# Fitting a minibinder to Peptidase E

How can one small protein satisfy a surface that mixes exposed backbone, charged groups and greasy side chains, most of them on loops? Polar groups need new partners when they lose water, while nonpolar groups need a matching shape. This site on bacterial Peptidase E poses both problems to a 73-residue minibinder.

Target sequence: MKLLLFSNSTNAGEEYLTYPLPHIKNFLINQKCDKIAFIPYAAVTFSYDEYEAKVNKSFSTIGLKVRSVHHETDPITFIEKADIIVVGGGNTFHLLKSIYENNLIEAVREKVKNGTPYIGWSAGSNMACPTICTTNDMPIVQPPSFEAFNLIPFQINPHYLDANPDGHAGETREQRILEFLAANPTKHVLGLREGCWLLVEDNRIVLKGKKTARMFTYKTSAIEIEPEHNINF

Starting binder: MFTLTIDGTKFIYYPVKDGGYLVIVIYIDKDGEIRYKANYYRLDDDGGYILEQSFYIEEEEIEYFKDKYNVIR

Here is the predicted structure of the unmutated complex.
């Protein structure tokens, strides 16, 4: 399996996808890139055509072009013939519901397990997890299940933030993750900070970026994983 | 939004100047006490709203949080 999973699309003060693009280019350097399938279903406040155009503006700077599945009357066959699969950010619940409605769970899962590269950011990284239960997104729609592509053996909390309230009591990312683990004690959650990503090559999962990631396990002190280190259980 | 009742939860959505939302959540706890949260959501570059901060607040603090986050009037 080959996955590239970004916490976020865009760092503050940068153009769309600026920091991911060099790493996407390097990830795909030896890949056939003729049919890049884009899944736009995380978009809520703008059209899928607008989202495809936005992504292509950025991808064109590295000589790549995506085609969104929303153009296809048979999105399953389109995915089955794809050289690369790209899943964009937005609302993770809307993304998952639309993936189920288009019957893409098994098509994407089987395609990626058979070696097709997968690239995701934000909601697209959540989709690679067993479930979407560790998203920070508002549950604006109800998918028929929380089960996602299940391509990695742990959960990602993208846009992970350390607790830093300035004198008010509040619910932190860590507290929300610990609640999830109390209800799901056999699972693991990776707090993936913005500007960071995961490179998955076969069974190796490596943290990338300039910050650590925080690994949470039930009834165990959380640990910080350094960049360029493997994520092991 | 929910109607204010002894068994309901009310959500009040305030758009803020940076394009995000401040959401005031009003609920009744297990002891029957009215409780308040202020939740701030940031708009990201994918058009999603990401929960950034959540505060347990008092009713008297609602206007403070509306000012702090620049709620659009």
């Amino acid at each position: 399996m080959k996955l590239l999973l970004f916490s976020n699309s865009t760092n503050a003060g940068e153009e769309y996808l600026t920091y991911p693009l060099p790493h996407i280019k390097n990830f795909l350097i030896n890949q056939k890139c003729d049919k890049i399938a884009f899944i736009p279903y995380a978009a809520v406040t703008f059209s899928y055509d607008e989202y495809e155009a936005k992504v292509n503006k950025s991808f064109s700077t590295i000589g790549l072009k995506v085609r969104s599945v929303h153009h296809e009357t048979d999105p399953i066959t389109f995915i089955e013939k794809a050289d690369i699969i790209v899943v964009g950010g937005g609302n993770t619940f809307h993304l998952l519901k639309s993936i189920y409605e288009n019957n893409l769970i098994e098509a994407v899962r089987e395609k990626v397990k058979n070696g097709t590269p997968y690239i995701g950011w934000s909601a697209g990284s959540n989709m690679a997890c067993p479930t979407i239960c560790t998203t920070n997104d508002m549950p604006i729609v109800q998918p028929p299940s929380f089960e996602a592509f299940n391509l990695i053996p742990f959960q990602i909390n993208p846009h992970y933030l350390d607790a830093n309230p300035d004198g008010h009591a509040g619910e932190t990312r860590e507290q929300r993750i610990l609640e999830f683990l109390a209800a799901n004690p056999t699972k693991h959650v990776l707090g993936l900070r913005e500007g960071c990503w995961l490179l998955v090559e076969d069974n190796r999962i490596v943290l990338k970026g300039k910050k650590t990631a925080r690994m949470f396990t039930y009834k165990t002190s959380a640990i910080e994983i350094e960049p360029e280190h493997n994520i092991n259980f | 939004m929910f109607t204010l009742t002894i068994d309901g939860t009310k959500f009040i959505y305030y758009p803020v100047k940076d394009g995000g939302y401040l959401v005031i959540v009003i609920y009744i706890d297990k002891d029957g006490e009215i409780r308040y949260k202020a939740n701030y959501y940031r708009l990201d570059d994918d058009g999603g709203y990401i929960l950034e901060q959540s505060f347990y607040i008092e009713e008297e603090e609602i206007e403070y949080f509306k000012d702090k986050y620049n709620v659009i009037r």

All structures and binding effects here are computed predictions, and none is measured. Each candidate is compared with its parent, the best design so far, and substitutions always refer to the binder.

## Strand 5 and the loop before it

Problem: What happens when D46T/E52D removes a charge from the loop and shortens an acidic side chain in strand 5?

Solution: The pair is predicted to be severely damaging, so the parent stays. Binder D46 hydrogen-bonds to target S9, Y16, Y51 and W121 and rests against G89, whereas binder E52 only grazes the target. The candidate cannot be placed reliably. Loss of the aspartate's network is the likelier cause, though neither substitution is tested alone.

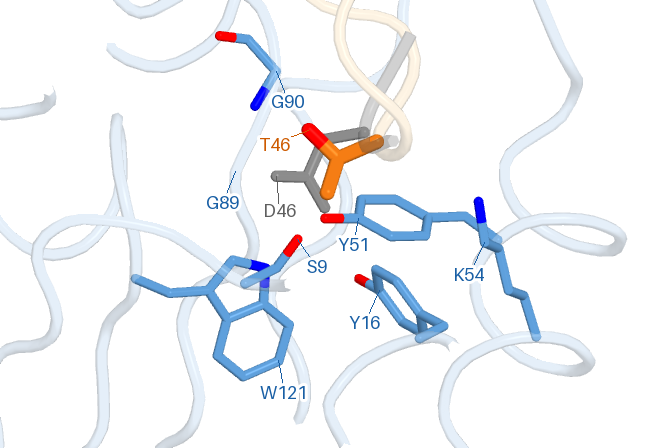
D46T is shown near target S9, Y16, Y51 and W121, with the old side chain gray, the new one orange and target residues blue. Dashes in these pictures mark polar contacts in a single prediction; a bond that most other predictions lack is treated as absent in the text.

Problem: Can smaller hydrophobic residues serve in strand 5 and the helix, as in I50V/F65L?

Solution: This candidate is less likely to bind, by the model, and is set aside. In the parent, binder I50 lies against target H159, and binder F65 against target H168. Smaller side chains may reach these rings poorly, but with two changes and no dependable complex, the cause remains open.

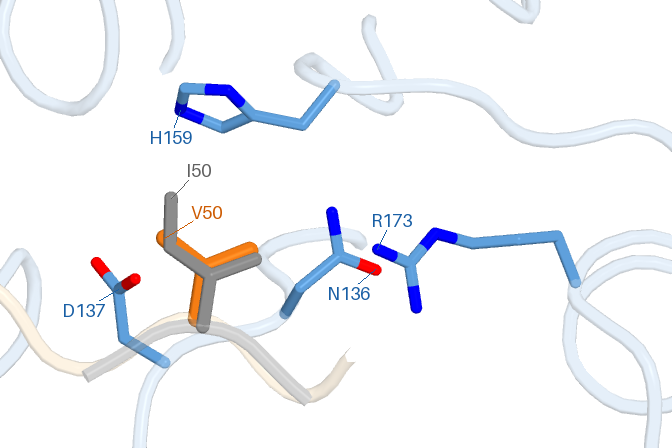
I50V is shown with target N136, D137, H159 and R173.

Problem: What follows when F55A takes an entire ring out of strand 5?

Solution: The substitution is predicted to be tolerated, with no clear gain, so F55 stays. Alanine still touches target H168, as phenylalanine does, which suggests that the ring adds little.

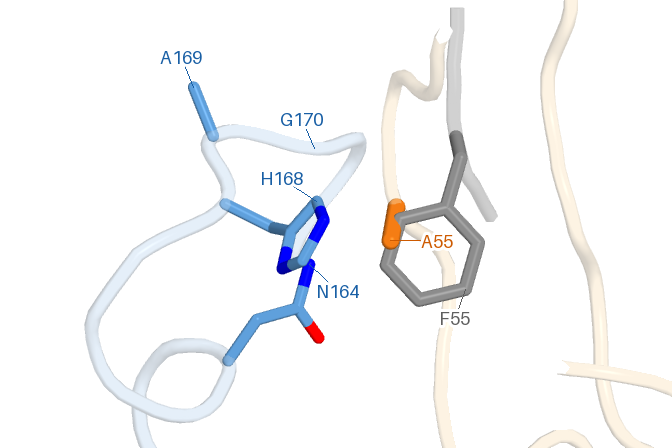
F55A appears beside target H168, A169 and G170.

Problem: Y49F removes just a hydroxyl from strand 5. Does it matter?

Solution: It is predicted to boost binding, and the candidate becomes the parent. Tyrosine only skims target N136, D137 and M138. Phenylalanine settles against target T45 and M138 and forms a backbone-to-backbone hydrogen bond with the methionine. Binder Y21 and L51 also gain contacts, while D45 and Y56 each lose one. Plausibly, a ring with no hydroxyl to accommodate sits closer to this nonpolar surface.

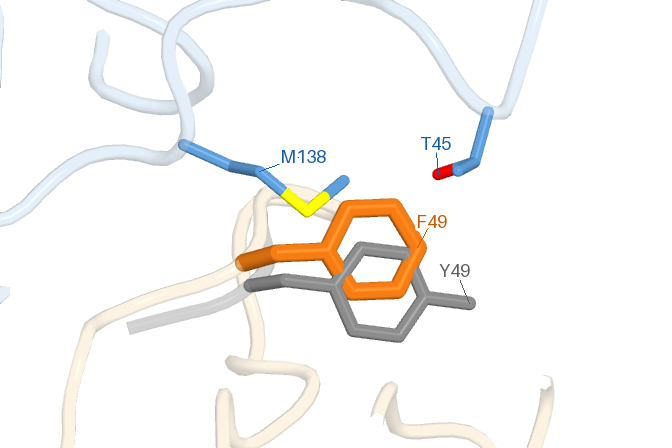
Y49F is drawn with target T45 and M138.

## Strands 4 and 5

Problem: How does the binder fare with R42Y/Y56H, in strands 4 and 5 respectively?

Solution: The pair is predicted to be advantageous, and both are carried forward. Binder position 42 gives up a salt bridge to target E194. Binder Y56 makes backbone hydrogen bonds to target H168 and A169 and contacts G170 and E171, whereas its replacement merely brushes target E171 and E179. Binder F55 shifts from target H168 to G170, and binder F65 loses its contact with that histidine. These changes, mostly losses, do not explain the gain.

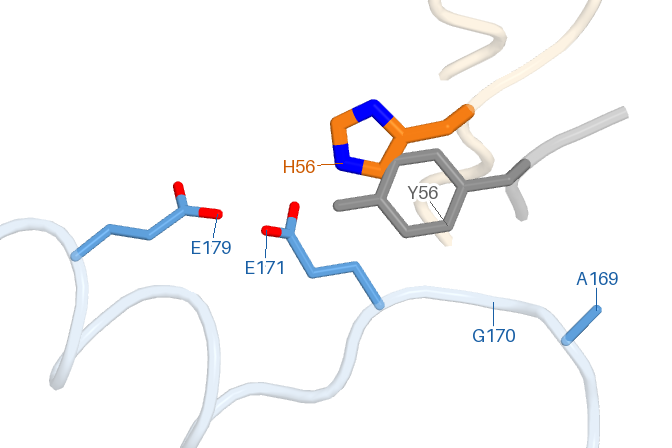
Y56H is shown among target A169, G170, E171 and E179.

Problem: Is there a place in strand 5 for the long, positive side chain of S54K?

Solution: By the model, this candidate is far less likely to bind, and serine stays. Binder S54 pairs its backbone with that of target E171, and no trustworthy arrangement emerges for lysine. A nearby glutamate might seem inviting, but target R176 is also close, so crowding or repulsion may upset the pairing.

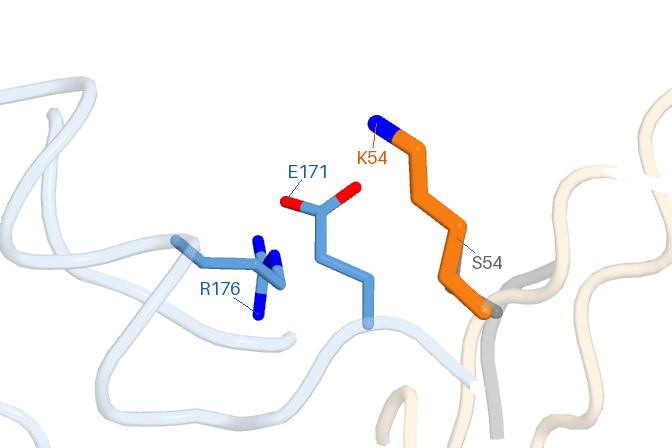
S54K is seen beside target E171 and R176.

## Strands 1 and 2

Problem: What does Y13H, a smaller and more polar ring, do in strand 2?

Solution: The candidate is more likely to bind, by the model, and takes over as parent. Histidine keeps both of tyrosine's interactions, touching target M138 and hydrogen-bonding to the backbone of P139. The gains lie next door, where binder F2 reaches target I140 and binder L4 reaches target P139 and V141. The smaller ring may let strand 1 approach this hydrophobic stretch.

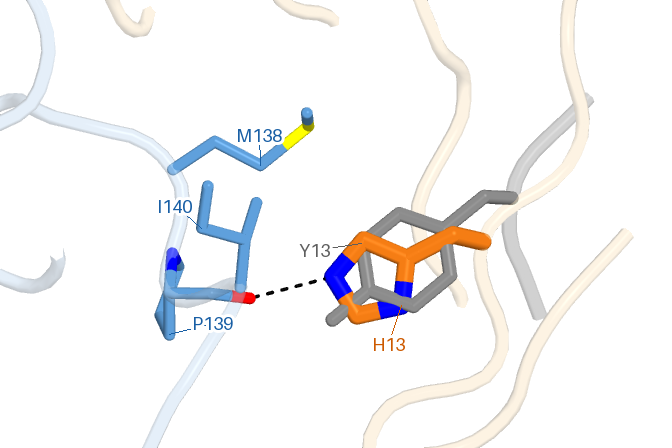
Y13H appears with target M138, P139 and I140.

Problem: L4V/H56P shortens a side chain in strand 1 and puts proline in strand 5. What results?

Solution: Together they are predicted to boost binding, and both are kept. Binder L4 contacts target P139, I140 and V141, of which valine retains only I140, but binder I6 now reaches target F93, P139 and V141. Binder P56 rests on target E171, which histidine hardly meets. Valine may make room for its neighbour, or proline may steady the backbone; their contributions cannot be separated.

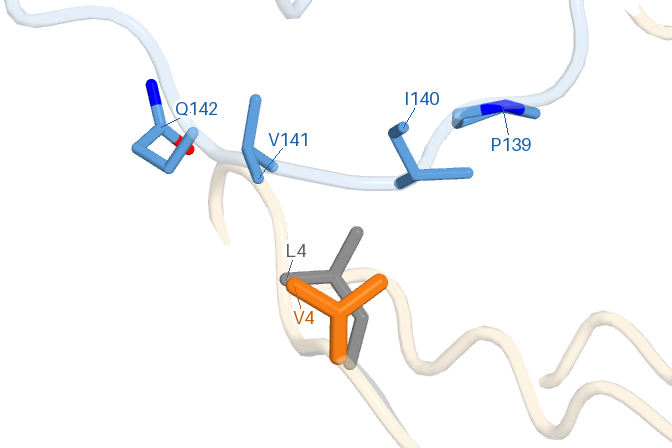
L4V is drawn alongside target P139, I140, V141 and Q142.

## Around the loop between strands 4 and 5

Problem: D46L gives the loop a nonpolar side chain of similar shape. Is that a good trade?

Solution: It is predicted to diminish binding sharply and is dropped. In this parent, binder D46 hydrogen-bonds to target S9, Y16 and W121. The candidate has no convincing docked structure, probably because leucine's side chain cannot accept those bonds.

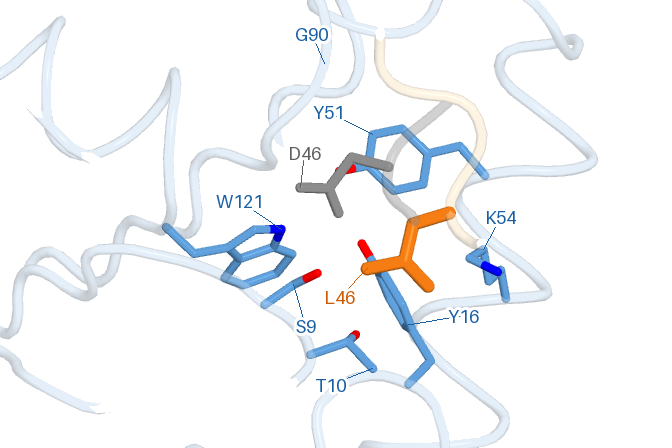
D46L is laid onto the parent's pose near target S9, Y16 and W121.

Problem: What if G47H adds a side chain where strand 5 begins?

Solution: The addition is predicted to be highly damaging, so glycine remains. The backbone of binder G47 hydrogen-bonds to target T45, and the candidate's placement is uncertain. Histidine may lack room here, or may resist a backbone shape that glycine adopts easily.

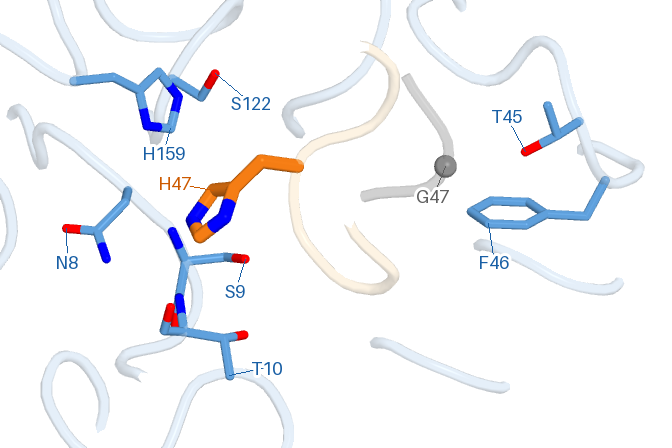
G47H is overlaid on the parent's pose near target S9, T45, F46 and S122.

Problem: How does D44T/I50P, with one substitution on each side of the loop, compare with the parent?

Solution: It is much less likely to bind, by the model, and neither change is kept. Binder D44 has only a glancing contact with target H159, and threonine has no stable one. Binder I50 leans on that histidine, whereas proline only grazes target N136 and D137. Since both candidates that replace I50 fare worse, its packing may matter, though each carries a second substitution.

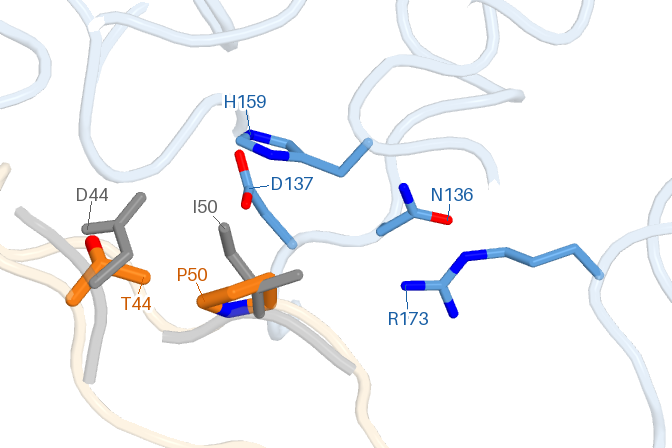
D44T/I50P is shown with target N136, D137, H159 and R173.

## Strand 1, the loop and strand 5

Problem: What does histidine bring to strand 1 in I6H?

Solution: It is predicted to diminish binding greatly, and the parent stands. Binder I6 nestles among target F93, P139, V141, Q142 and F146. Histidine engages only Q142, albeit with a hydrogen bond, and binder F2 and V4 lose target I140. One polar bond apparently cannot repay so much hydrophobic packing.

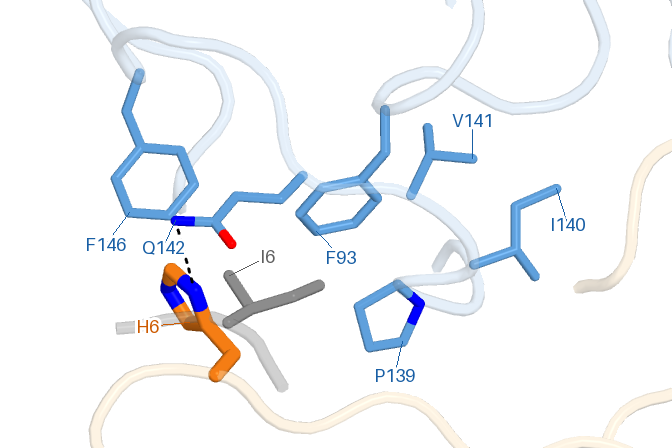
I6H appears among target F93, P139, V141, Q142 and F146.

Problem: Can a small hydroxyl side chain serve in the loop, as in D46S?

Solution: Serine is predicted to be very damaging and is not retained. It scarcely reaches target S9, F46 and K54, and the aspartate's hydrogen bonds disappear. Taken with threonine and leucine, this suggests that the site needs a carboxylate's reach and acceptor oxygens, beyond mere polarity or shape.

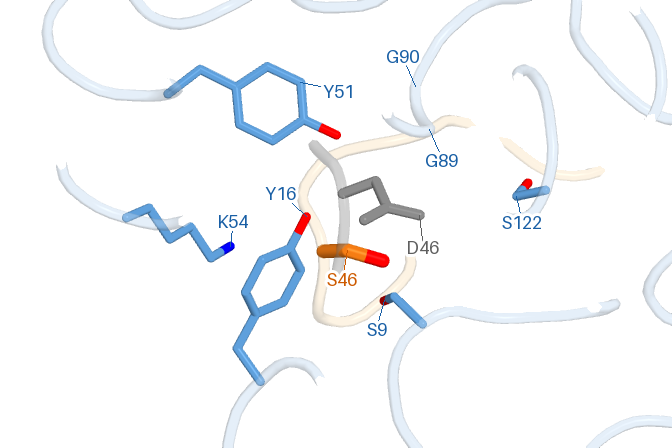
D46S is drawn near target S9, Y16, K54 and G89.

Problem: I6F/D45L adds nonpolar bulk to both strand 1 and the loop. Which way does the prediction move?

Solution: The candidate is far less likely to bind, by the model, leaving the parent in place. Binder F6 keeps most of isoleucine's partners but loses target F146, while binder L45 touches target T10 just as aspartate does. Binder D7 loses target Q142 and F146, and binder Y41 loses target P139. The larger ring may push its neighbours away, although D45L could also be responsible.

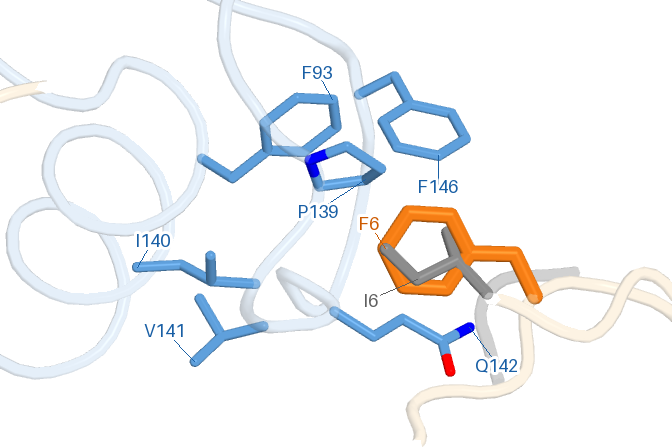
I6F is shown among target F93, P139, V141, Q142 and F146.

Problem: What happens when F55H puts a polar ring in strand 5?

Solution: The substitution is predicted to be roughly neutral, so the parent is kept. Binder F55 lies against target H168 and G170, while histidine only brushes target A169 and G170. As with alanine, the phenyl ring seems dispensable.

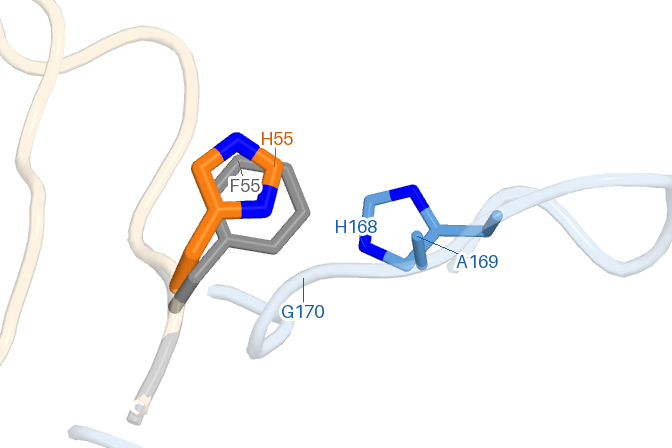
F55H appears beside target H168, A169 and G170.

## The whole interface

The best design carries L4V/Y13H/R42Y/Y49F/Y56P. It is far more likely to bind than the start, by the model, and its interface is predicted with confidence.

Final binder: MFTVTIDGTKFIHYPVKDGGYLVIVIYIDKDGEIRYKANYYYLDDDGGFILEQSFPIEEEEIEYFKDKYNVIR

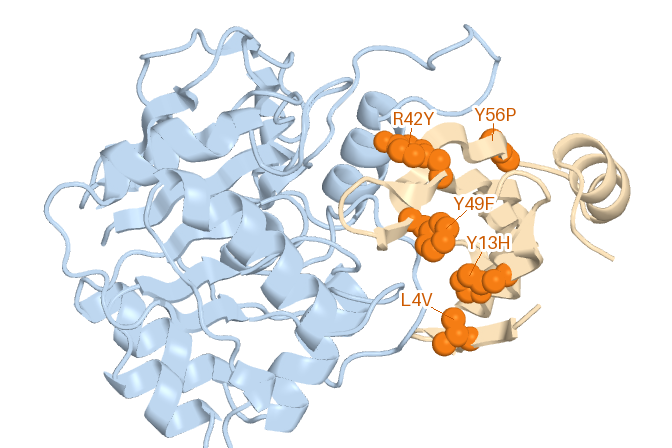
The final complex shows the target in pale blue and the binder in pale orange, with side chains that differ from the start as orange spheres.

What, then, does this target want? On the polar side, the predictions favor aspartate at binder position 46, facing target S9, Y16 and W121. They also favor small residues at two backbone contacts: binder G47 against target T45, and binder S54 against target E171.

On the nonpolar side, they favor binder F49 on target M138, with the compact binder H13 nearby, and binder I6 in the patch around target F93 and F146. Binder I50 on target H159 also appears useful, although, like binder V4, Y42 and P56, it is judged only through paired substitutions. Binder position 55 accepts alanine or histidine.

The predictions argue against removing the carboxylate at binder position 46, putting large side chains at 47 or 54, and trading the hydrophobic fit at 6 for a polar ring.